# Reshaping an antibody against a Brevibacterium DUF2795 protein

The target, a DUF2795 domain-containing protein from Brevibacterium (possibly just one domain of it): MDPVTRLELVRAISSAFGSTSVSSTQLIEAARTAHARKEVLETLSQVDPDASFRTVRDLWTVFPEMPVDV

The starting antibody Fv: VH: QVQLQQSGTELVMPGASVKMSCKASGYTSAAYNIHWVKQRPGQGLEWIGSIFFLNRKTSHNEKFKGKATLTVDESSSTAYMQLSSLTSEDSAVYFCSRLDLLLDYPDYWGQGTSVTVSS VL: DIVLTQSPAILSVSPGERVSFSCRASQNVDNLLHWYQQRTNESPRLIIKYASTSLSGIPSRFSGSGSGTDFTLSINSVESEDIADYYCQQSNGFVATFGGGTKLELK

The predicted pose of the binder on its target:
């Protein structure tokens, strides 16, 4: 089973980002719409449900050890 | 390092369309946005829009919706911008730039494409 | 719709002087404010990201400060190679807005 990478995560959630901040629920919905694998959805479920993100780079603070690519 | 090579100078007629390219070369990740920026002679920088290379999602400055169409070709690592219904207001230098979303690397900029709309 | 207002439009200085560039955002942009340098006939170059973080290779005389709506770029001792236009940019990586720019010139 391959680890979740930053590349895989961005591919799944990039569509959620625009001019406004994005909630953890919106990230999960974007990943579901992108048909992300179960491990991606599980990783996103670890995000604080009250968290809000203005840029994708905010996620690297939450997942500082996530590998860039496999 | 990553370099962005833009297509050459265009001299075009009013009412025509022009399609310019921005090719990434060197070692690069695939998770980046290509941004397009307009600069009229002696004027400032104006953001046109962006496209995410992997999923082709676009964002536009409202002023440029309907004017600028952004596309990518993954196999050649090339982004394109097409400008339609050209007028003298479209005479400018057009830059592309790359923003990596996975790492905290600096942005890279192309050398610019000059477009002159004769009238 | 975020508007970035840069002031002044022109800064005229002598070499060695300290100079400050102002950028004000119409609404809170946190630290998502970046500074670009553009010399005549060149492409823009990112010099400060996230309000205050200098890029590798940028001279230490350049610094950025601020958060929210008020941002400052400073050069503590201007050199002739610093003669350029300076732009602030607000961006989250997907959308962007540029300020109108400030021209730095020699007296």
């Amino acid at each position: 089973m391959d680890p979740v990478t930053r590349l895989e995560l961005v591919r799944a959630i990039s569509s959620a980002f625009g001019s406004t901040s994005v909630s953890s629920t919106q990230l999960i919905e974007a990943a579901r719409t992108a048909h992300a694998r179960k491990e991606v959805l599980e990783t996103l479920s670890q995000v604080d449900p009250d968290a809000s993100f203005r840029t994708v780079r905010d996620l690297w603070t939450v997942f500082p050890e996530m590998p860039v690519d496999v | 390092q990553v370099q962005l090579q833009q297509s050459g100078t265009e001299l075009v007629m009013p009412g025509a369309s022009v399609k310019m390219s921005c090719k990434a070369s060197g070692y690069t990740s695939a998770a980046y946005n290509i941004h397009w920026v307009k600069q009229r002679p002696g004027q400032g920088l104006e953001w046109i829009g962006s496209i995410f290379f992997l999923n082709r999602k676009t964002s536009h400055n409202e002023k440029f919706k309907g004017k600028a169409t952004l596309t990518v070709d993954e196999s050649s690592s090339t982004a394109y911008m097409q400008l339609s219904s050209l007028t003298s207001e479209d005479s400018a230098v057009y830059f592309c730039s790359r923003l990596d979303l996975l790492l905290d690397y600096p942005d890279y900029w192309g050398q610019g494409t000059s477009v002159t709309v004769s009238s | 719709d975020i508007v970035l207002t840069q002031s002044p439009a022109i800064l005229s200085v002598s070499p060695g002087e300290r100079v400050s560039f102002s950028c004000r955002a119409s609404q809170n942009v946190d630290n998502l404010l970046h500074w670009y340098q553009q010399r005549t006939n060149e492409s823009p170059r990112l010099i400060i990201k996230y309000a205050s973080t200098s890029l590798s290779g940028i001279p230490s005389r350049f610094s950025g400060s601020g958060s929210g709506t008020d941002f400052t770029l400073s050069i503590n001792s201007v050199e002739s190679e610093d003669i350029a236009d300076y732009y602030c940019q607000q961006s989250n990586g997907f959308v962007a807005t540029f300020g109108g720019g400030t021209k730095l010139e020699l007296k």

The site comprised a helical stretch from Arg6 to Ser15, a loop from Phe17 to Ser21, loop residues Arg54 and Thr55 leading into helical Val56 to Trp60, and Val68.

H: and L: mark the heavy and light chains, each numbered sequentially; unprefixed residues are the target's. All structures and outcomes were computed, and none came from experiment. Each mutant was compared with the template, the best design so far. The first template had no reliable pose.

## L: leucine 32 to asparagine, L: serine 91 to aspartate

Predicted binding was far stronger, and this mutant became the template. A pose emerged in which L:Asn32, in CDR-L1, lay against Thr55 and hydrogen-bonded to Asp58, while L:Asp91, in CDR-L3, formed a salt bridge with Arg57. Polar side chains plausibly suited this charged patch, though neither change was tested alone.

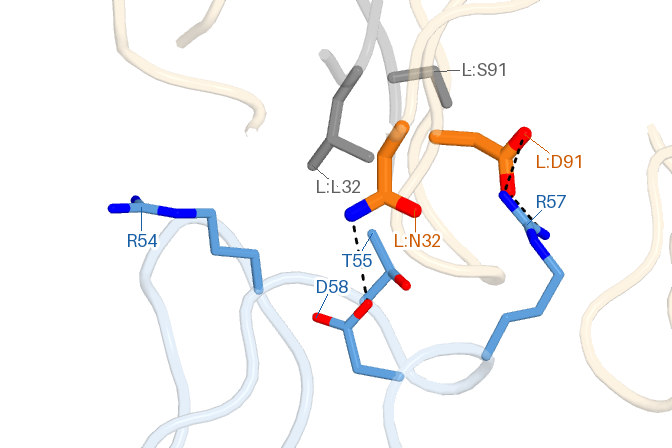
L: leucine 32 to asparagine and L: serine 91 to aspartate near Arg54, Thr55, Arg57 and Asp58, with old side chains gray, new ones orange and the target blue. In every panel, a dashed line is a polar contact in that particular model; the text follows the consensus of the predictions, so the two can differ.

## H: serine 59 to tyrosine

This CDR-H2 change was predicted to strengthen binding and was kept. Serine had made no lasting contact, whereas the longer tyrosine reached the backbone of Ser14 with a hydrogen bond. That apparently outweighed H:Lys57 losing its contact with Ser14.

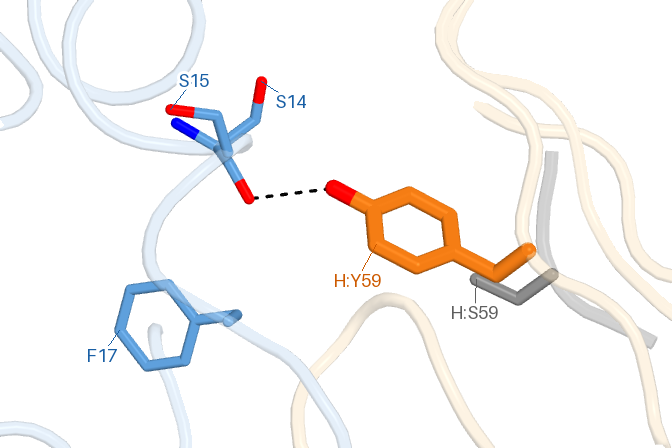
H: serine 59 to tyrosine beside Ser14, Ser15 and Phe17.

## L: asparagine 92 to leucine

The mutant was far inferior by the score and was dropped. In CDR-L3, asparagine had touched Phe17 and Thr55 and hydrogen-bonded to Gly18, Thr55 and Val56. Leucine kept only the Thr55 bond and leaned on Ser19 and Arg54. Despite new bonds elsewhere, heavy-chain contacts with Leu7 and Arg11 vanished, so the cost in this pose seemed to spread across the interface.

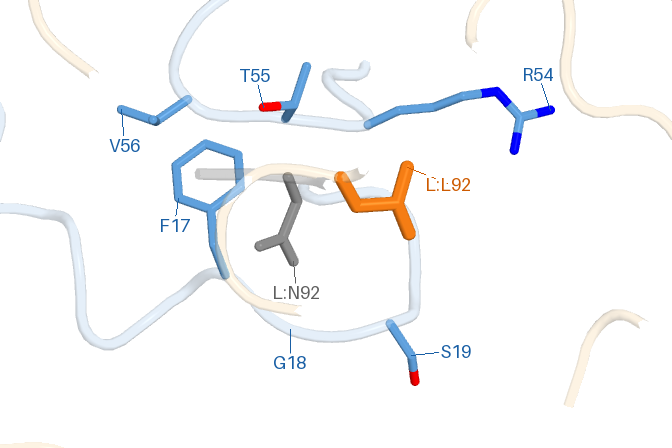
L: asparagine 92 to leucine among Phe17 to Ser19 and Arg54 to Val56.

## H: leucine 99 to glutamate

Predicted binding was much weaker, so the template stood. Leucine, in CDR-H3, had no stable partner, and glutamate gained a salt bridge with Arg57. However, H:Tyr32 left Leu7 and H:Phe52 left Arg11. An attractive charge pair did not guarantee a better complex.

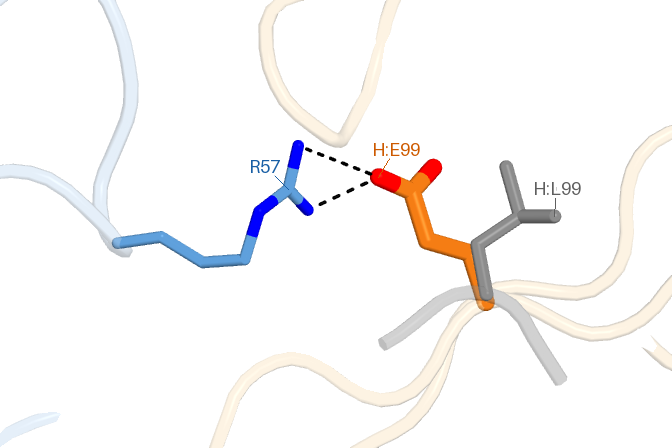
H: leucine 99 to glutamate beside Arg57.

## H: leucine 99 to glutamate, L: asparagine 31 to threonine, L: asparagine 92 to leucine

Together these were superior by the score, and all three entered the template. The pose shifted. H:Glu99 again paired with Arg57, while L:Leu92 traded asparagine's hydrogen bonds for packing along Ser19, Thr20, Ser21 and Arg54. L:Val29 and L:Asn32 also settled against Arg54, although heavy-chain contacts with the first helix were lost.

Neither residue at L:31 held a steady contact. Two individually harmful changes had succeeded in this company, perhaps through the new pose, but the threonine's contribution remained unknown.

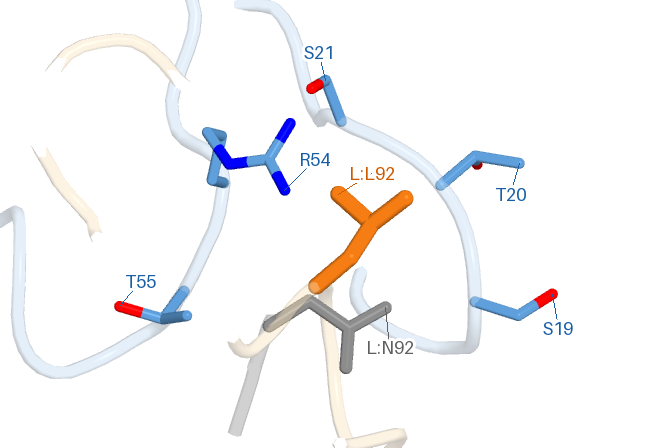
L: asparagine 92 to leucine near Ser19 to Ser21, Arg54 and Thr55, with the old binder laid onto the new pose.

## L: asparagine 32 to aspartate

Predicted binding hardly moved, and asparagine stayed. Aspartate gained a salt bridge with Arg54 but gave up the hydrogen bond to Asp58, as did L:Tyr50. With opposite target charges so close, gain and loss may have cancelled.

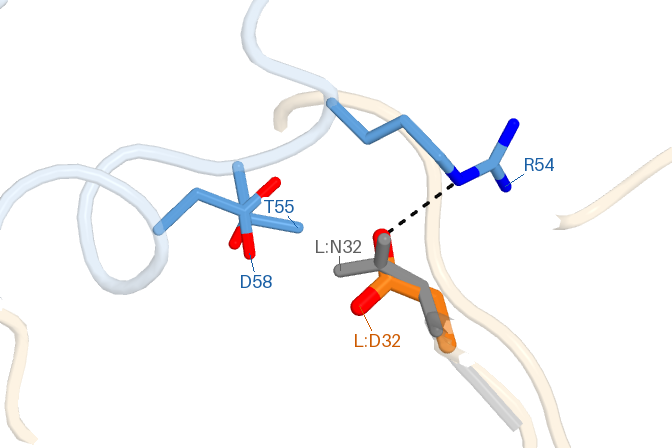
L: asparagine 32 to aspartate near Arg54, Thr55 and Asp58.

## H: alanine 31 to glycine, L: valine 29 to histidine

The pair was predicted to weaken binding sharply and was discarded. In CDR-H1, alanine had grazed Leu7 and Val10; glycine grazed only Leu7. In CDR-L1, valine had rested against Arg54, but histidine merely brushed it and Ser19. The L:Asn32 bond to Asp58 also disappeared. A looser fit around Arg54 was one possible cause, though either change could have contributed.

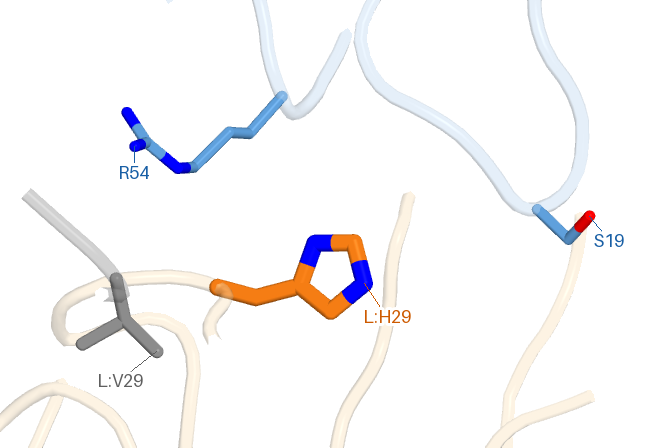
L: valine 29 to histidine beside Ser19 and Arg54.

## H: aspartate 104 to tyrosine, L: phenylalanine 94 to serine

By the score this mutant was greatly inferior, leaving the template unchanged. In CDR-H3, tyrosine lay against Trp60, which aspartate had only skimmed. In CDR-L3, serine still hydrogen-bonded to Gly18 but lacked phenylalanine's packing against Phe17. Other contacts with Val56 and Arg54 went too. Losing hydrophobic bulk at L:94 was a plausible, unisolated explanation.

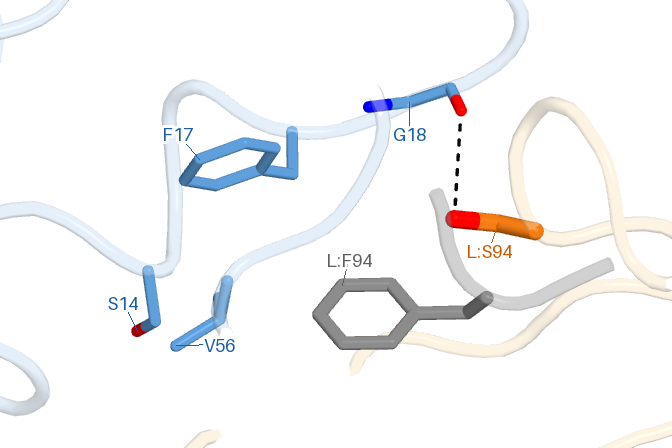
L: phenylalanine 94 to serine near Ser14, Phe17, Gly18 and Val56.

## H: phenylalanine 52 to proline, H: phenylalanine 53 to proline

Predicted binding was stronger, and both prolines were carried forward. H:Phe52 had touched Ser14, H:Phe53 had no regular partner, and neither proline made a lasting contact. L:Phe94 gained packing against Val56. These contacts explained little; the prolines may have favored a useful CDR-H2 shape.

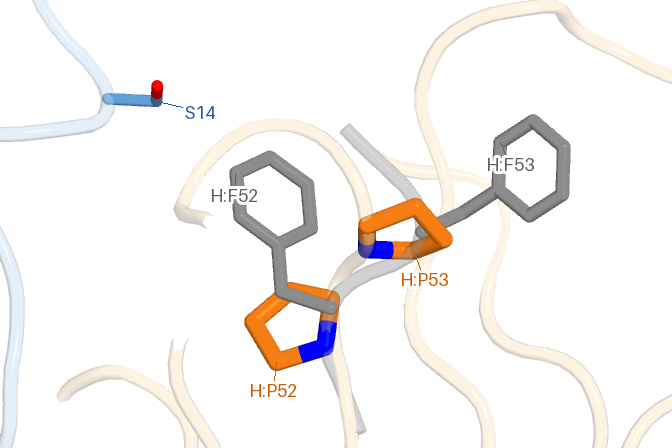
H: phenylalanines 52 and 53 to proline near Ser14.

## H: aspartate 100 to asparagine, H: aspartate 104 to glutamate

The mutant was level by the score and was not adopted. H:Asn100 preserved the backbone hydrogen bond to Arg57, suggesting that charge there was dispensable. H:Glu104 exchanged aspartate's backbone bond to Arg57 for contact with Trp60.

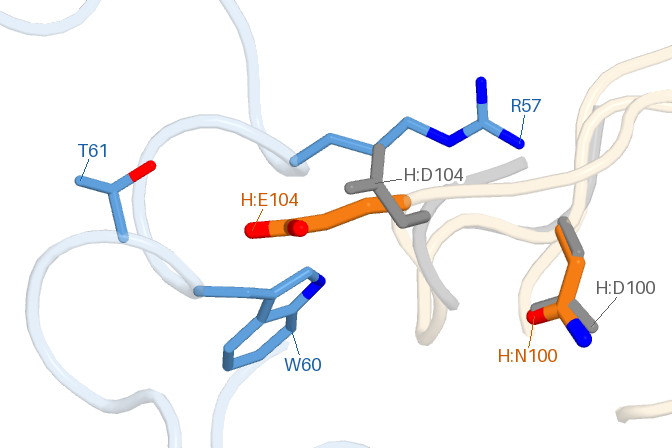
H: aspartate 100 to asparagine and H: aspartate 104 to glutamate near Arg57, Trp60 and Thr61.

## H: aspartate 100 to alanine, L: glycine 93 to isoleucine

Predicted binding became far weaker, and the mutant was rejected. No reliable pose remained. H:Asp100 had bonded through its backbone to Arg57, and L:Gly93 backbone to backbone with Arg54. A branched side chain might have obstructed that close approach, but the alanine could also have been responsible.

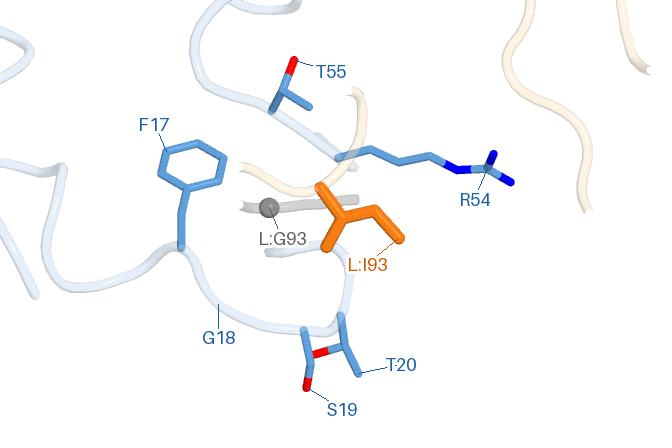
L: glycine 93 to isoleucine near Phe17 to Thr20, Arg54 and Thr55.

## H: leucine 103 to lysine, L: leucine 92 to glutamate

These changes left predicted binding about the same, and both leucines remained. H:Lys103 kept the backbone bond to Arg57. L:Glu92 lost contact with Ser19 but added hydrogen bonds to Ser21 and a salt bridge with Arg54. Burying polar groups costs hydration, which may have offset those gains.

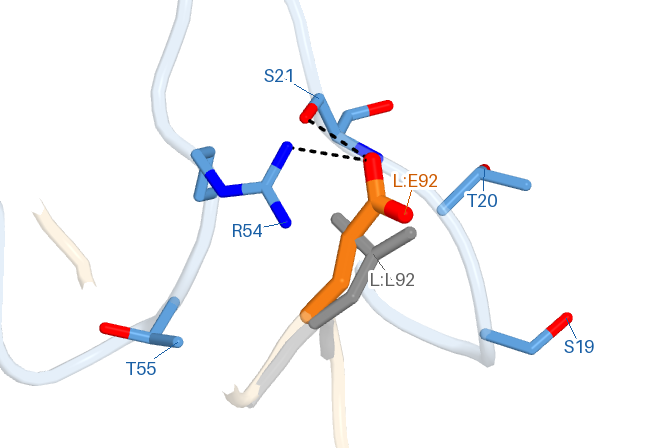
L: leucine 92 to glutamate among Ser19 to Ser21, Arg54 and Thr55.

## H: glutamate 99 to glutamine, L: phenylalanine 94 to leucine

The score was essentially unchanged, and the template held. Glutamine still lay against Arg57 without the salt bridge. Leucine lost Val56 but retained the Phe17 packing and Gly18 bond. Although light-chain bonds to Asp58 also went, neither the charge nor the ring appeared essential.

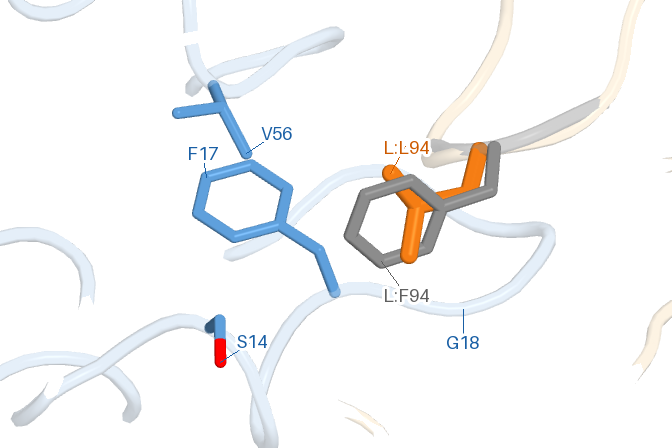
L: phenylalanine 94 to leucine near Ser14, Phe17, Gly18 and Val56.

## L: leucine 92 to tyrosine

This change was predicted to weaken binding greatly and was set aside. Tyrosine stayed against Arg54 and gained a backbone bond to it, but lost leucine's contacts with Ser19 and Thr20. L:Val29 also left Arg54. The ring was probably too bulky for a space that had accepted leucine and glutamate.

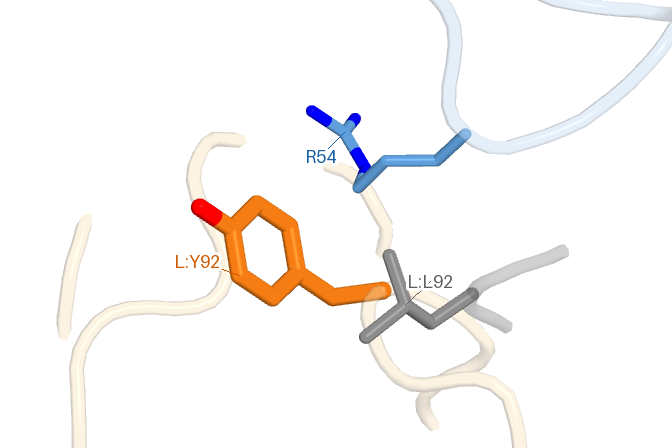
L: leucine 92 to tyrosine beside Arg54, with the old binder laid onto the new pose.

## H: leucine 103 to aspartate, H: tyrosine 105 to phenylalanine

Predicted binding was comparable, so neither change was kept. H:Asp103 lost the backbone bond to Arg57, while H:Phe105 pressed against that arginine, which tyrosine had only grazed. L:Asp91 replaced H:Asp107 as a salt-bridge partner, suggesting that Arg57 could be satisfied in several ways.

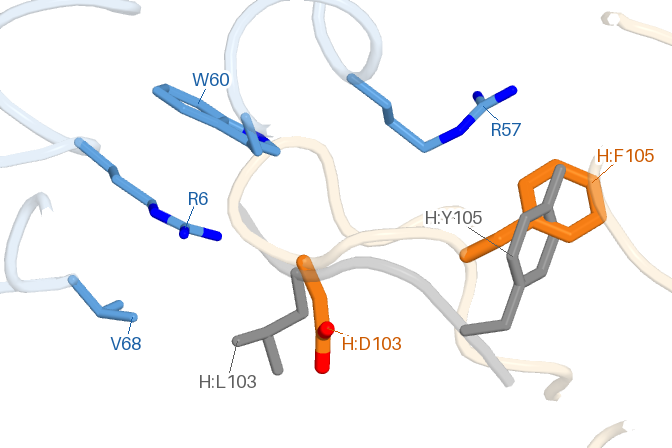
H: leucine 103 to aspartate and H: tyrosine 105 to phenylalanine near Arg6, Arg57, Trp60 and Val68.

## What the predictions favored

The best design was the template containing the two prolines: VH: QVQLQQSGTELVMPGASVKMSCKASGYTSAAYNIHWVKQRPGQGLEWIGSIPPLNRKTYHNEKFKGKATLTVDESSSTAYMQLSSLTSEDSAVYFCSREDLLLDYPDYWGQGTSVTVSS VL: DIVLTQSPAILSVSPGERVSFSCRASQNVDTNLHWYQQRTNESPRLIIKYASTSLSGIPSRFSGSGSGTDFTLSINSVESEDIADYYCQQDLGFVATFGGGTKLELK

It also carried H:Tyr59, H:Glu99, L:Thr31, L:Asn32, L:Asp91 and L:Leu92. Its interface was modelled confidently, and its predicted binding was far stronger than at the start.

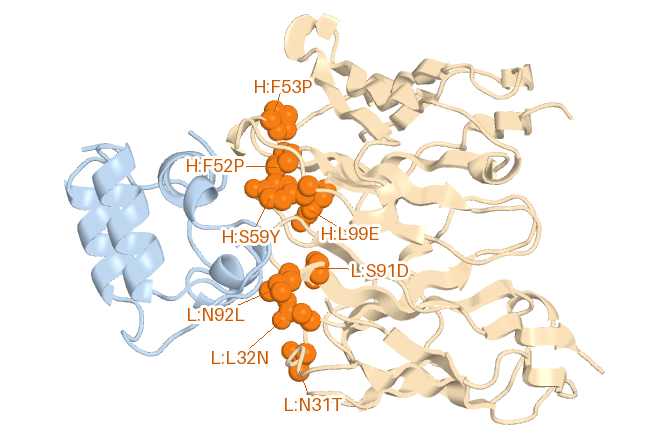
The final complex, with the target pale blue, the binder pale orange and side chains differing from the start as orange spheres.

The predictions favored surrounding two arginines. Arg57 took backbone bonds from H:Asp100, H:Leu103 and H:Asp104, and salt bridges from H:Glu99 and H:Asp107, though glutamine could serve at H:99. Arg54 was enclosed by CDR-L1 and CDR-L3, with compact L:Val29, asparagine or aspartate at L:32, leucine or glutamate at L:92, and glycine at L:93.

Hydrophobic side chains covered the rest: phenylalanine or leucine at L:94 against Phe17, H:Leu101 against Val56, and H:Leu102 against Arg6, Leu7, Val10 and Val68, although those two leucines were never varied. H:Tyr59 supplied reach, finally resting on Gly18.

The clearest thing to avoid in the final pose was tyrosine at L:92. Histidine at L:29, isoleucine at L:93 and serine at L:94 were suspect, but were tested only in pairs. Extra salt bridges were no dependable route to stronger predicted binding when they displaced existing contacts.